Side-chain edits to a minibinder against a protein annotated as an NMDAR2C subunit

The target came from a Gammaproteobacteria protein annotated as the N-methyl-D-aspartate receptor NMDAR2C subunit: MSALQKRWNRVVAPLLPNPQATWQQLASRYNEPHRHYHTLDHVAACLNWLDQYHHLAEDPLCLELALWAHDVIYDPRATDNEARSADWFAQHFADSTLTNTQRNRVHALILATIHPHPPTDPDMALLQDIDLSILGADAKLYDRYEGWIRQEYDFVPEAAFRKGRSAVLQSFQDQDVIYHTADLREKLELPARENLSRALENLRD

The starting design was a minibinder of 73 residues: MSRPGATKEQQERIVKSRRQVAELLRREGEDEHKALTDELLDLLDEVDEAPDEELDDAIDDLEYLAIIFVGEV

Predicted structure:
């Protein structure tokens, strides 16, 4: 049993009568062959960030559940993946021991991974910053990440991909701040700006 | 809304893409992502204005940009 599966079982055991059945559904989704970045490795990276900044979280359980589910539905040809992921969570946790407030909170946190989505409170800001932490990775990892995204959009011709990807990356460069959690901004803002600049230069014809 | 000269299949793709772009513009706010919203609006205009023989390419460009823009980071 993997460390991620053990963590899922531990976190979800008080919430669902059969956490293993829901794990198999979630893992099957994250193992889909079109995924190159949006895999369980991405979820694991997010959970590592949550562990490091757990002390900033008012509701770490809702944050963790949101991180597990936020990319569970991912079709690169679709435009509503976050909404479908939020609905996936609501359906699989409908009969959980979570309160209605907790279920609605996790649903809203998953929707907040749609960018841009201004954060309304510190936990939402923390979630969004964790999801965007890859932007501030070291240059080697960032450049691999751009390669993984290119693979997920392999059905898109090169000229169209370069145009669309440039627009997305430029939208992050145009923001006054990328990271809204002070601790993550201090760590990640400058590296993210450098990665975005390098990636934008690489996407130019 | 139909674009003159479009086939039924092309019209369905255009309607879907316009709905997707309208949703994106509601989320983004024009001032926050001006370069991207300008590009989406330009592609919508291109679909309306392209000669019939270029319409598939115009629709493709609009669809690809809408897909990539809403894609996960």

The site ran along a helical stretch of the target from A160 to D174, where small residues such as G164 and A167 lay among larger ones such as F161, K163 and R165. Nearby were target Y153, the loop carrying F155, V156 and P157, and further loops around H38, T79 and P116. The binder faced this surface with three helices, a connecting loop and its C-terminal tail.

Every structure and every verdict on binding here came from computation, not experiment. Each round edited the best design so far, called the template, and was judged against it.

1. The edit E72->S, in the binder's tail, increased predicted affinity. The glutamate had rested against target H38 and Y74, with its negative charge close to target D71, E82 and D131. Serine instead hydrogen-bonded to target R165, while its backbone bonded to Y153 and R165. Relief of charge repulsion, together with these new bonds, probably accounted for the gain. S72 entered the template.

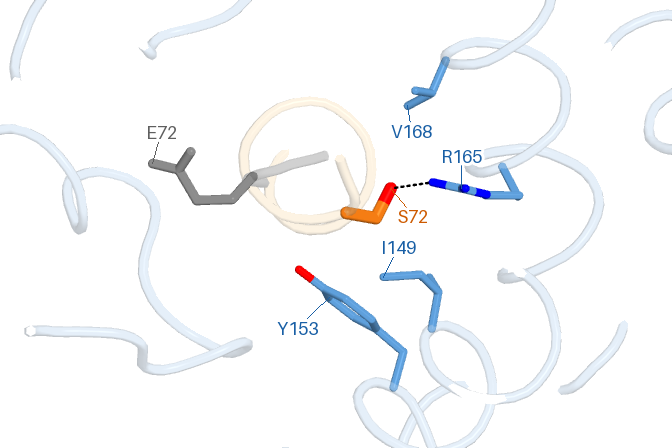
E72->S beside target I149, Y153, R165 and V168, with the old side chain gray, the new one orange and target residues blue. Throughout, dashed lines are the polar contacts of just the one model drawn; the text follows the consensus of the predictions, so the two can differ.

2. Combining I68->H in helix 3 with S72->I in the tail made the design far less likely to bind, by the model. The binder could not be placed reliably, so only the old contacts offered clues. Binder I68 had lain against target Y153, V156, F161 and G164, a largely nonpolar patch that may suit histidine poorly, and isoleucine at 72 lacked serine's hydrogen-bonding hydroxyl. Either edit could have been responsible, and both were dropped.

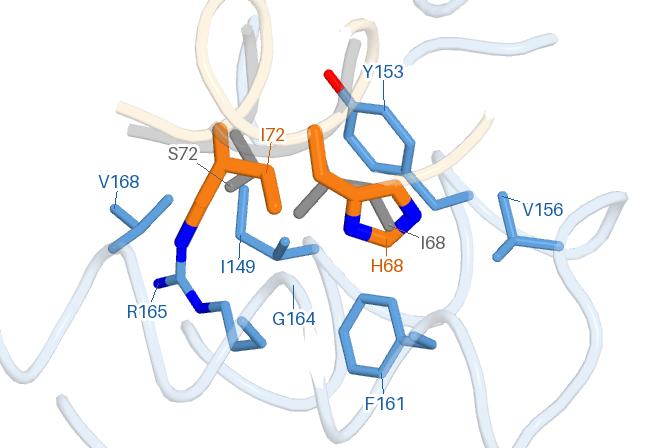
I68->H and S72->I, with target Y153, V156, F161, G164 and R165.

3. With E39->T in helix 2 and A66->T in helix 3, the modelled interaction got stronger. Binder T39 settled against target K163, which the glutamate had only grazed, while position 66 stayed at the fringe of target T79. Elsewhere, binder F69 traded target S171 for P116, and binder I67 lost target T79. These small shifts did not reveal which threonine mattered. Both were carried forward.

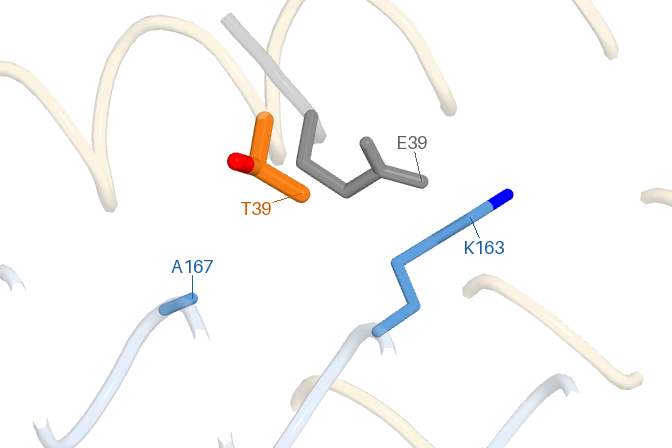
E39->T, with target K163 and A167.

4. The pair E32->L, in the loop before helix 2, and I67->A, in helix 3, was predicted to be strongly deleterious. No dependable model of the complex emerged. Binder E32 had hardly reached target D174, whereas I67 had leaned on target R77 and F155. Removing that packing seemed the likelier cause, although the edits were not separated. The template was left unchanged.

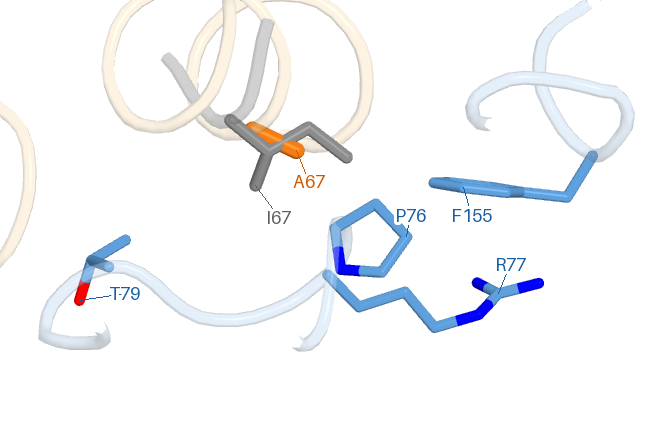
I67->A, with target P76, R77, T79 and F155.

5. Predicted affinity decreased sharply with the single edit Y64->E in helix 3. The tyrosine had covered target V156, P157 and A160, and the variant had no well-defined position on the target. A carboxylate is costly to remove from water, and these nonpolar side chains could offer it no polar partner, which plausibly explained the loss. Y64 stayed.

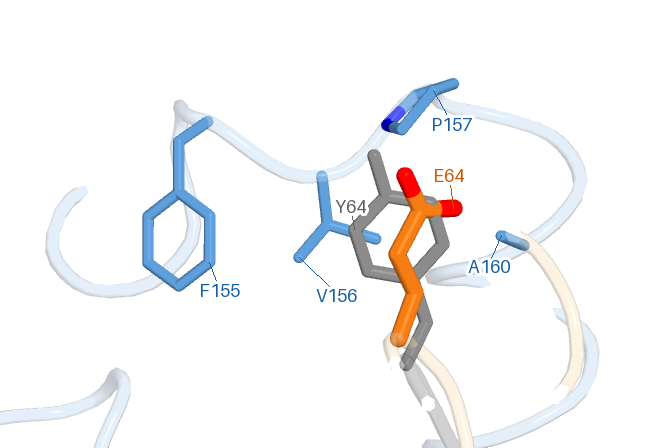
Y64->E, with target F155, V156, P157 and A160.

6. The edit I68->V, in helix 3, was predicted to be neutral. Valine preserved the contacts with target Y153, V156, F161 and G164 and added one with R165. The patch apparently accepted a branched hydrophobic residue one carbon smaller. With no clear advantage to the change, the template retained I68.

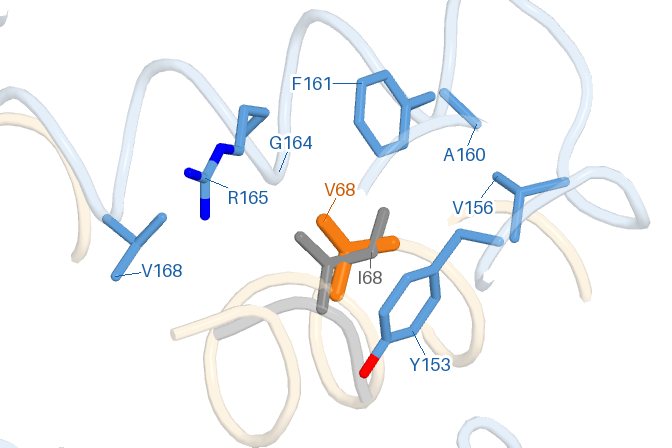
I68->V, with target Y153, V156, F161, G164 and R165.

7. Making H33->P in the connecting loop and I67->L in helix 3 left predicted affinity about the same. Proline touched target S171, whereas histidine had touched P116. Leucine maintained the packing against target R77 and F155 and also reached A78, suggesting that a similarly sized aliphatic residue could do the work of isoleucine. Neither edit was adopted.

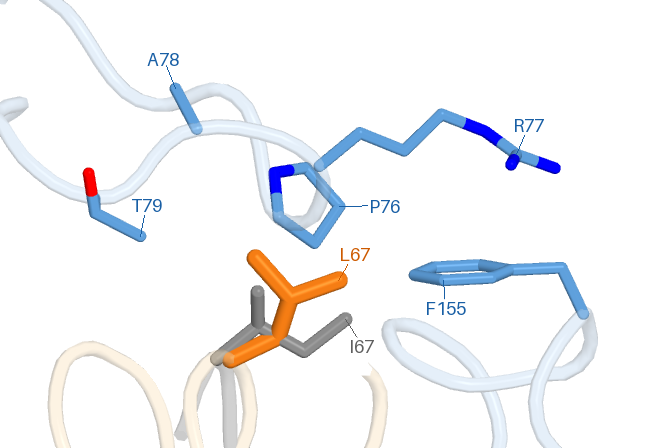
I67->L, with target R77, A78, T79 and F155.

8. Shortening a helix 3 side chain by V70->A was predicted to be beneficial. Both residues lay against target T79, and the differences appeared elsewhere. Binder L36 gained contact with target A167, V168 and S171, while binder T39, I68 and F69 drew away from target K163, V156 and P116, respectively. The smaller residue may have let the binder reseat itself against the target helix. A70 joined the template.

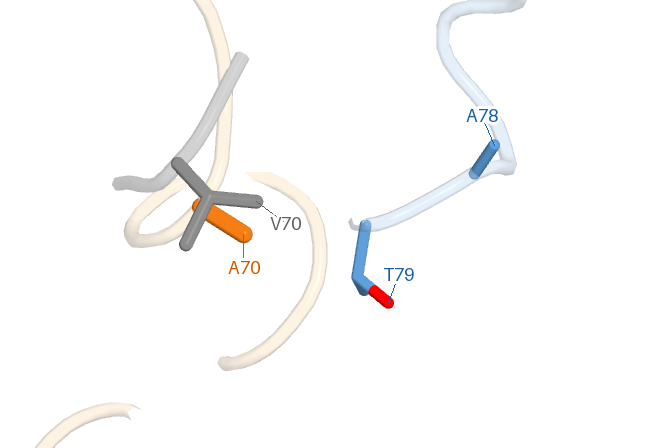
V70->A, with target A78 and T79.

9. The modelled interaction got weaker when A35->T in helix 2 accompanied Y64->I in helix 3. Threonine kept the contact with target Q170 and added A167, but isoleucine reached only target V156, giving up P157 and A160. Binder L65 and I68 also lost target A160 and F161, respectively. Hydrophobicity alone seemed insufficient to replace the broad ring, though T35 may have contributed. Both edits were discarded.

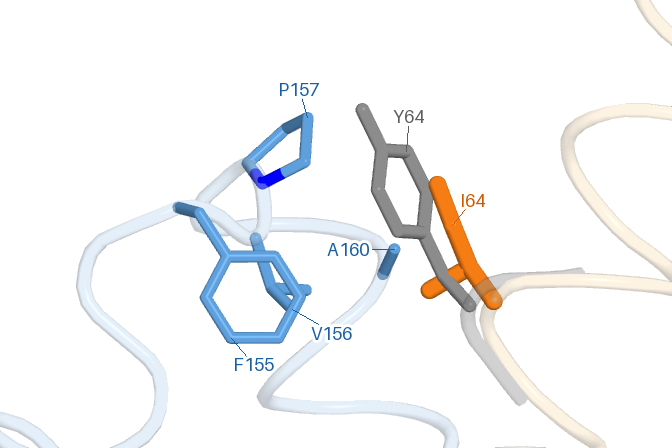
Y64->I, with target F155, V156, P157 and A160.

10. After E32->N in the connecting loop, the design was about as likely to bind, by the model. Glutamate had only brushed target S171 and D174, and asparagine found no consistent partner. The side chain appeared to contribute little at this edge of the interface, and E32 remained.

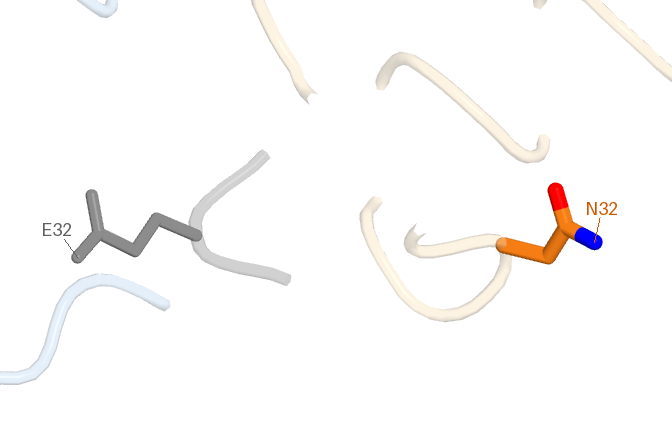
E32->N, with no target residue near enough to be drawn.

11. Together, R27->E in helix 1 and L65->F in helix 3 were predicted to be neutral. Arginine had contacted target I114 and P116 and hydrogen-bonded to the backbone of H115, whereas glutamate scarcely reached P116. Phenylalanine kept leucine's contacts with target K163 and G164 and exchanged A160 for A167. A loss at one position may have offset a gain at the other, or both effects may have been small. The template stood.

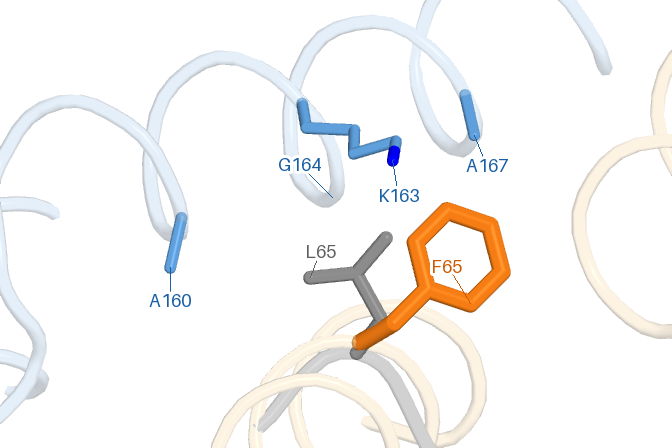
L65->F, with target A160, K163, G164 and A167.

12. The adjacent helix 3 edits Y64->I and L65->N greatly decreased predicted affinity. Isoleucine again touched only target V156. Asparagine made just glancing contact with target K163 and G164, where leucine had covered both, along with A160. The loss exceeded that of round 9, which shared Y64->I, suggesting an added cost for a short polar residue at 65. Neither edit was kept.

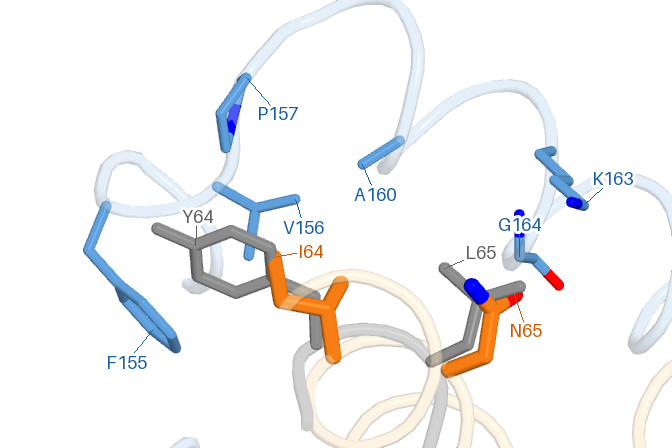
Y64->I and L65->N, with target V156, P157, A160, K163 and G164.

13. The edit L65->M, in helix 3, left the modelled interaction essentially unchanged. Methionine lay against target K163 and G164, though no longer A160, and binder I67 picked up target Y153. Read with rounds 11 and 12, this suggested that nonpolar bulk mattered more than exact shape at position 65. Leucine was retained.

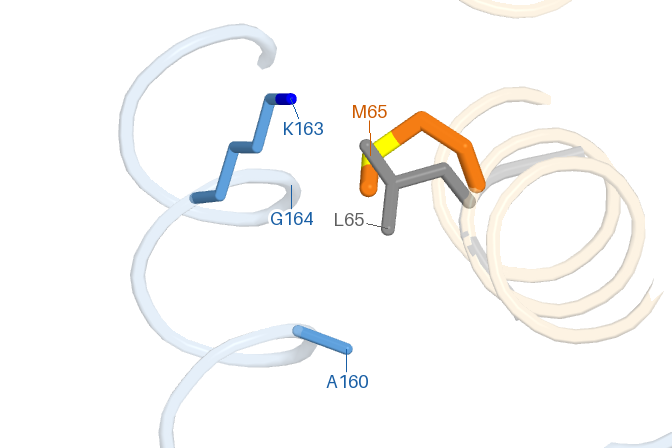
L65->M, with target A160, K163 and G164.

14. Introducing E28->F in helix 1 and L36->M in helix 2 made the design more likely to bind, by the model. Position 28 moved from target P118 to P116, and methionine preserved leucine's contacts with target A167, V168 and S171. New hydrogen bonds joined binder H33 to target S171 and, through the backbone, binder E32 to target Q175, while binder A35 gained target A167. Aromatic rings often pack well against proline, and flexible methionine may have helped the neighboring loop settle, but neither edit was tested alone. Both entered the template.

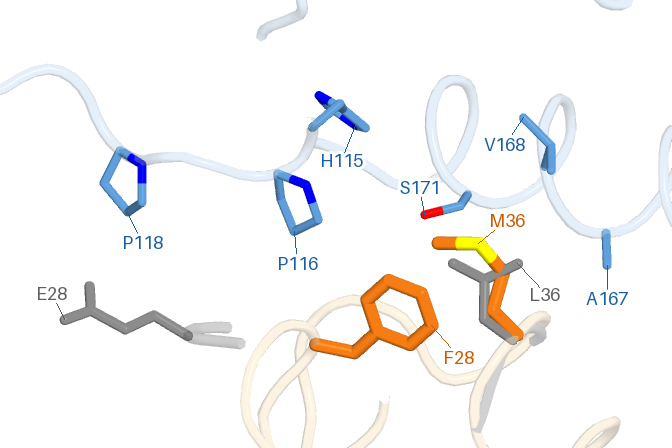
E28->F and L36->M, with target P116, P118, A167, V168 and S171.

15. Predicted affinity held steady with E32->S in the connecting loop and V73->L at the C terminus. Position 32 kept its backbone hydrogen bond to target Q175. Position 73 kept its own to target H38, along with its packing against L132 and F172. Backbone bonds can survive side-chain replacement, and leucine is nonpolar like valine, which probably explained the tolerance. The edits were not carried forward.

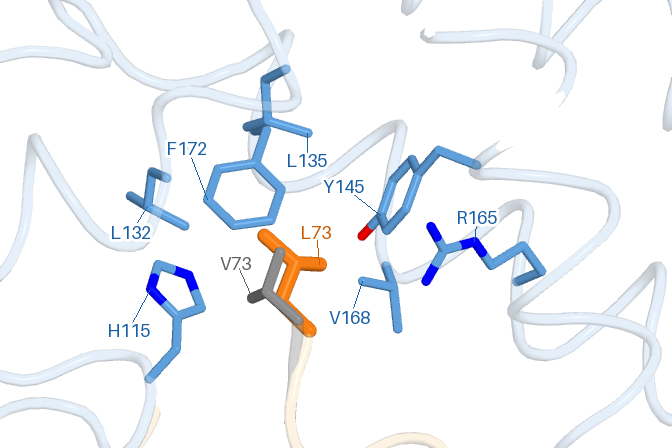
V73->L, with target L132, L135, Y145 and F172.

16. The helix 1 edit Q20->R was predicted to be neutral. The longer arginine rested on target T79, which glutamine had only skimmed, but it formed no salt bridge. The extra contact evidently counted for little, and the template kept Q20.

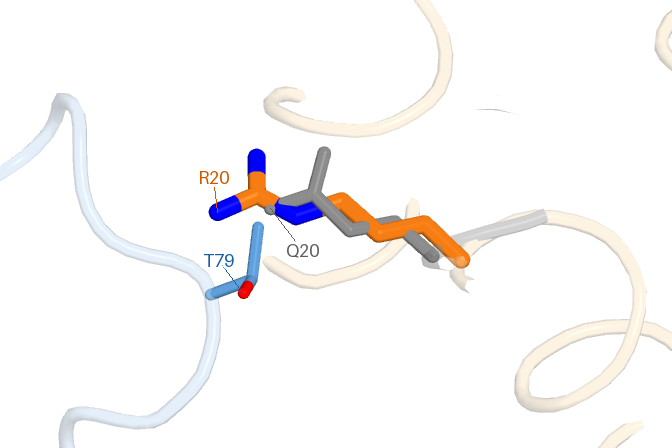
Q20->R, with target T79.

17. Pairing T39->D in helix 2 with Y64->A in helix 3 was predicted to be deleterious. Aspartate, like threonine, stayed at the margin of target K163 and A167. Alanine lost target P157 and hardly reached V156 and A160, and the binder loop's hydrogen bonds to target S171 and Q175 disappeared. The missing ring was the likelier cause, given the other variants at 64, though D39 could not be excluded. Both edits were rejected.

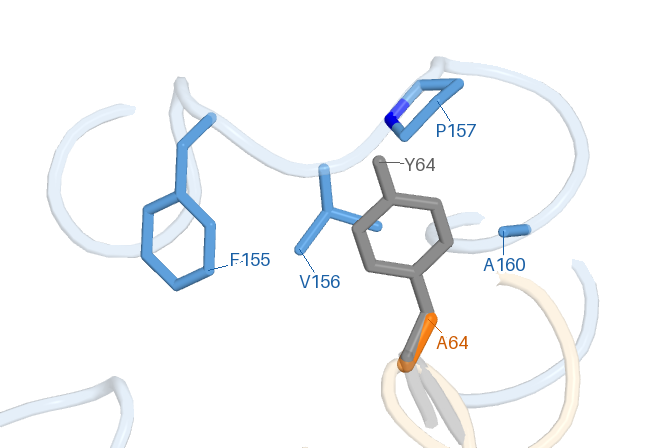
Y64->A, with target F155, V156, P157 and A160.

The best design overall was the template from round 14, which carried E28->F, L36->M, E39->T, A66->T, V70->A and E72->S. Its complex was modelled with confidence, and its predicted affinity was far above that of the starting design.

Its sequence was: MSRPGATKEQQERIVKSRRQVAELLRRFGEDEHKAMTDTLLDLLDEVDEAPDEELDDAIDDLEYLTIIFAGSV

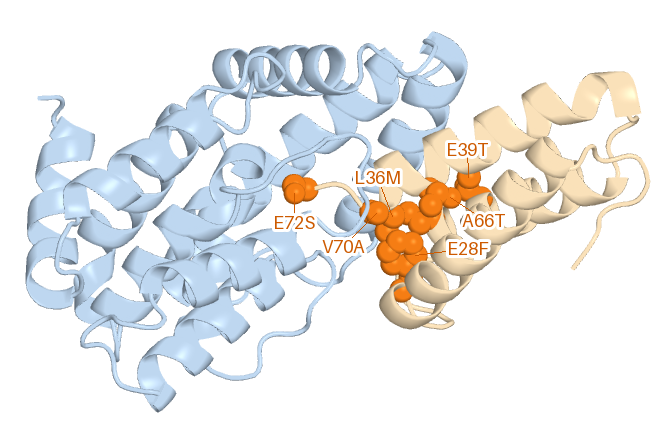
The whole final complex, with the target pale blue, the binder pale orange and side chains that differ from the start as orange spheres.

The predictions favored an interface built on a nonpolar face of binder helix 3. Tyrosine at 64 spanned target V156, P157 and A160, and every variant lacking it fared worse. Position 68 suited isoleucine or valine against target Y153, F161 and G164. Position 65 accepted leucine, methionine or, in a paired edit, phenylalanine, while 67 appeared to suit isoleucine or leucine. Binder F69, never edited, covered target G164, A167 and V168. At 70, facing target T79, alanine was preferred to valine.

In the tail, the predictions favored small, uncharged serine at 72. Its modelled partners shifted during the series, and in the final complex it touched target H38 and hydrogen-bonded to E82. Valine or leucine served at 73, against target L132 and F172. Elsewhere, binder F28 and M36 were favored as a pair, meeting target P116 and the helix around V168, with binder R27, E32 and H33 supplying hydrogen bonds. Binder T39 and T66 were likewise favored together, for reasons the contacts left unclear.

The predictions argued most directly against glutamate at 64, on the nonpolar patch, and at 72, near the target's acidic residues. Less certainly, because the evidence came from paired edits, they disfavored isoleucine or alanine at 64, asparagine at 65, alanine at 67, and histidine at 68 combined with isoleucine at 72.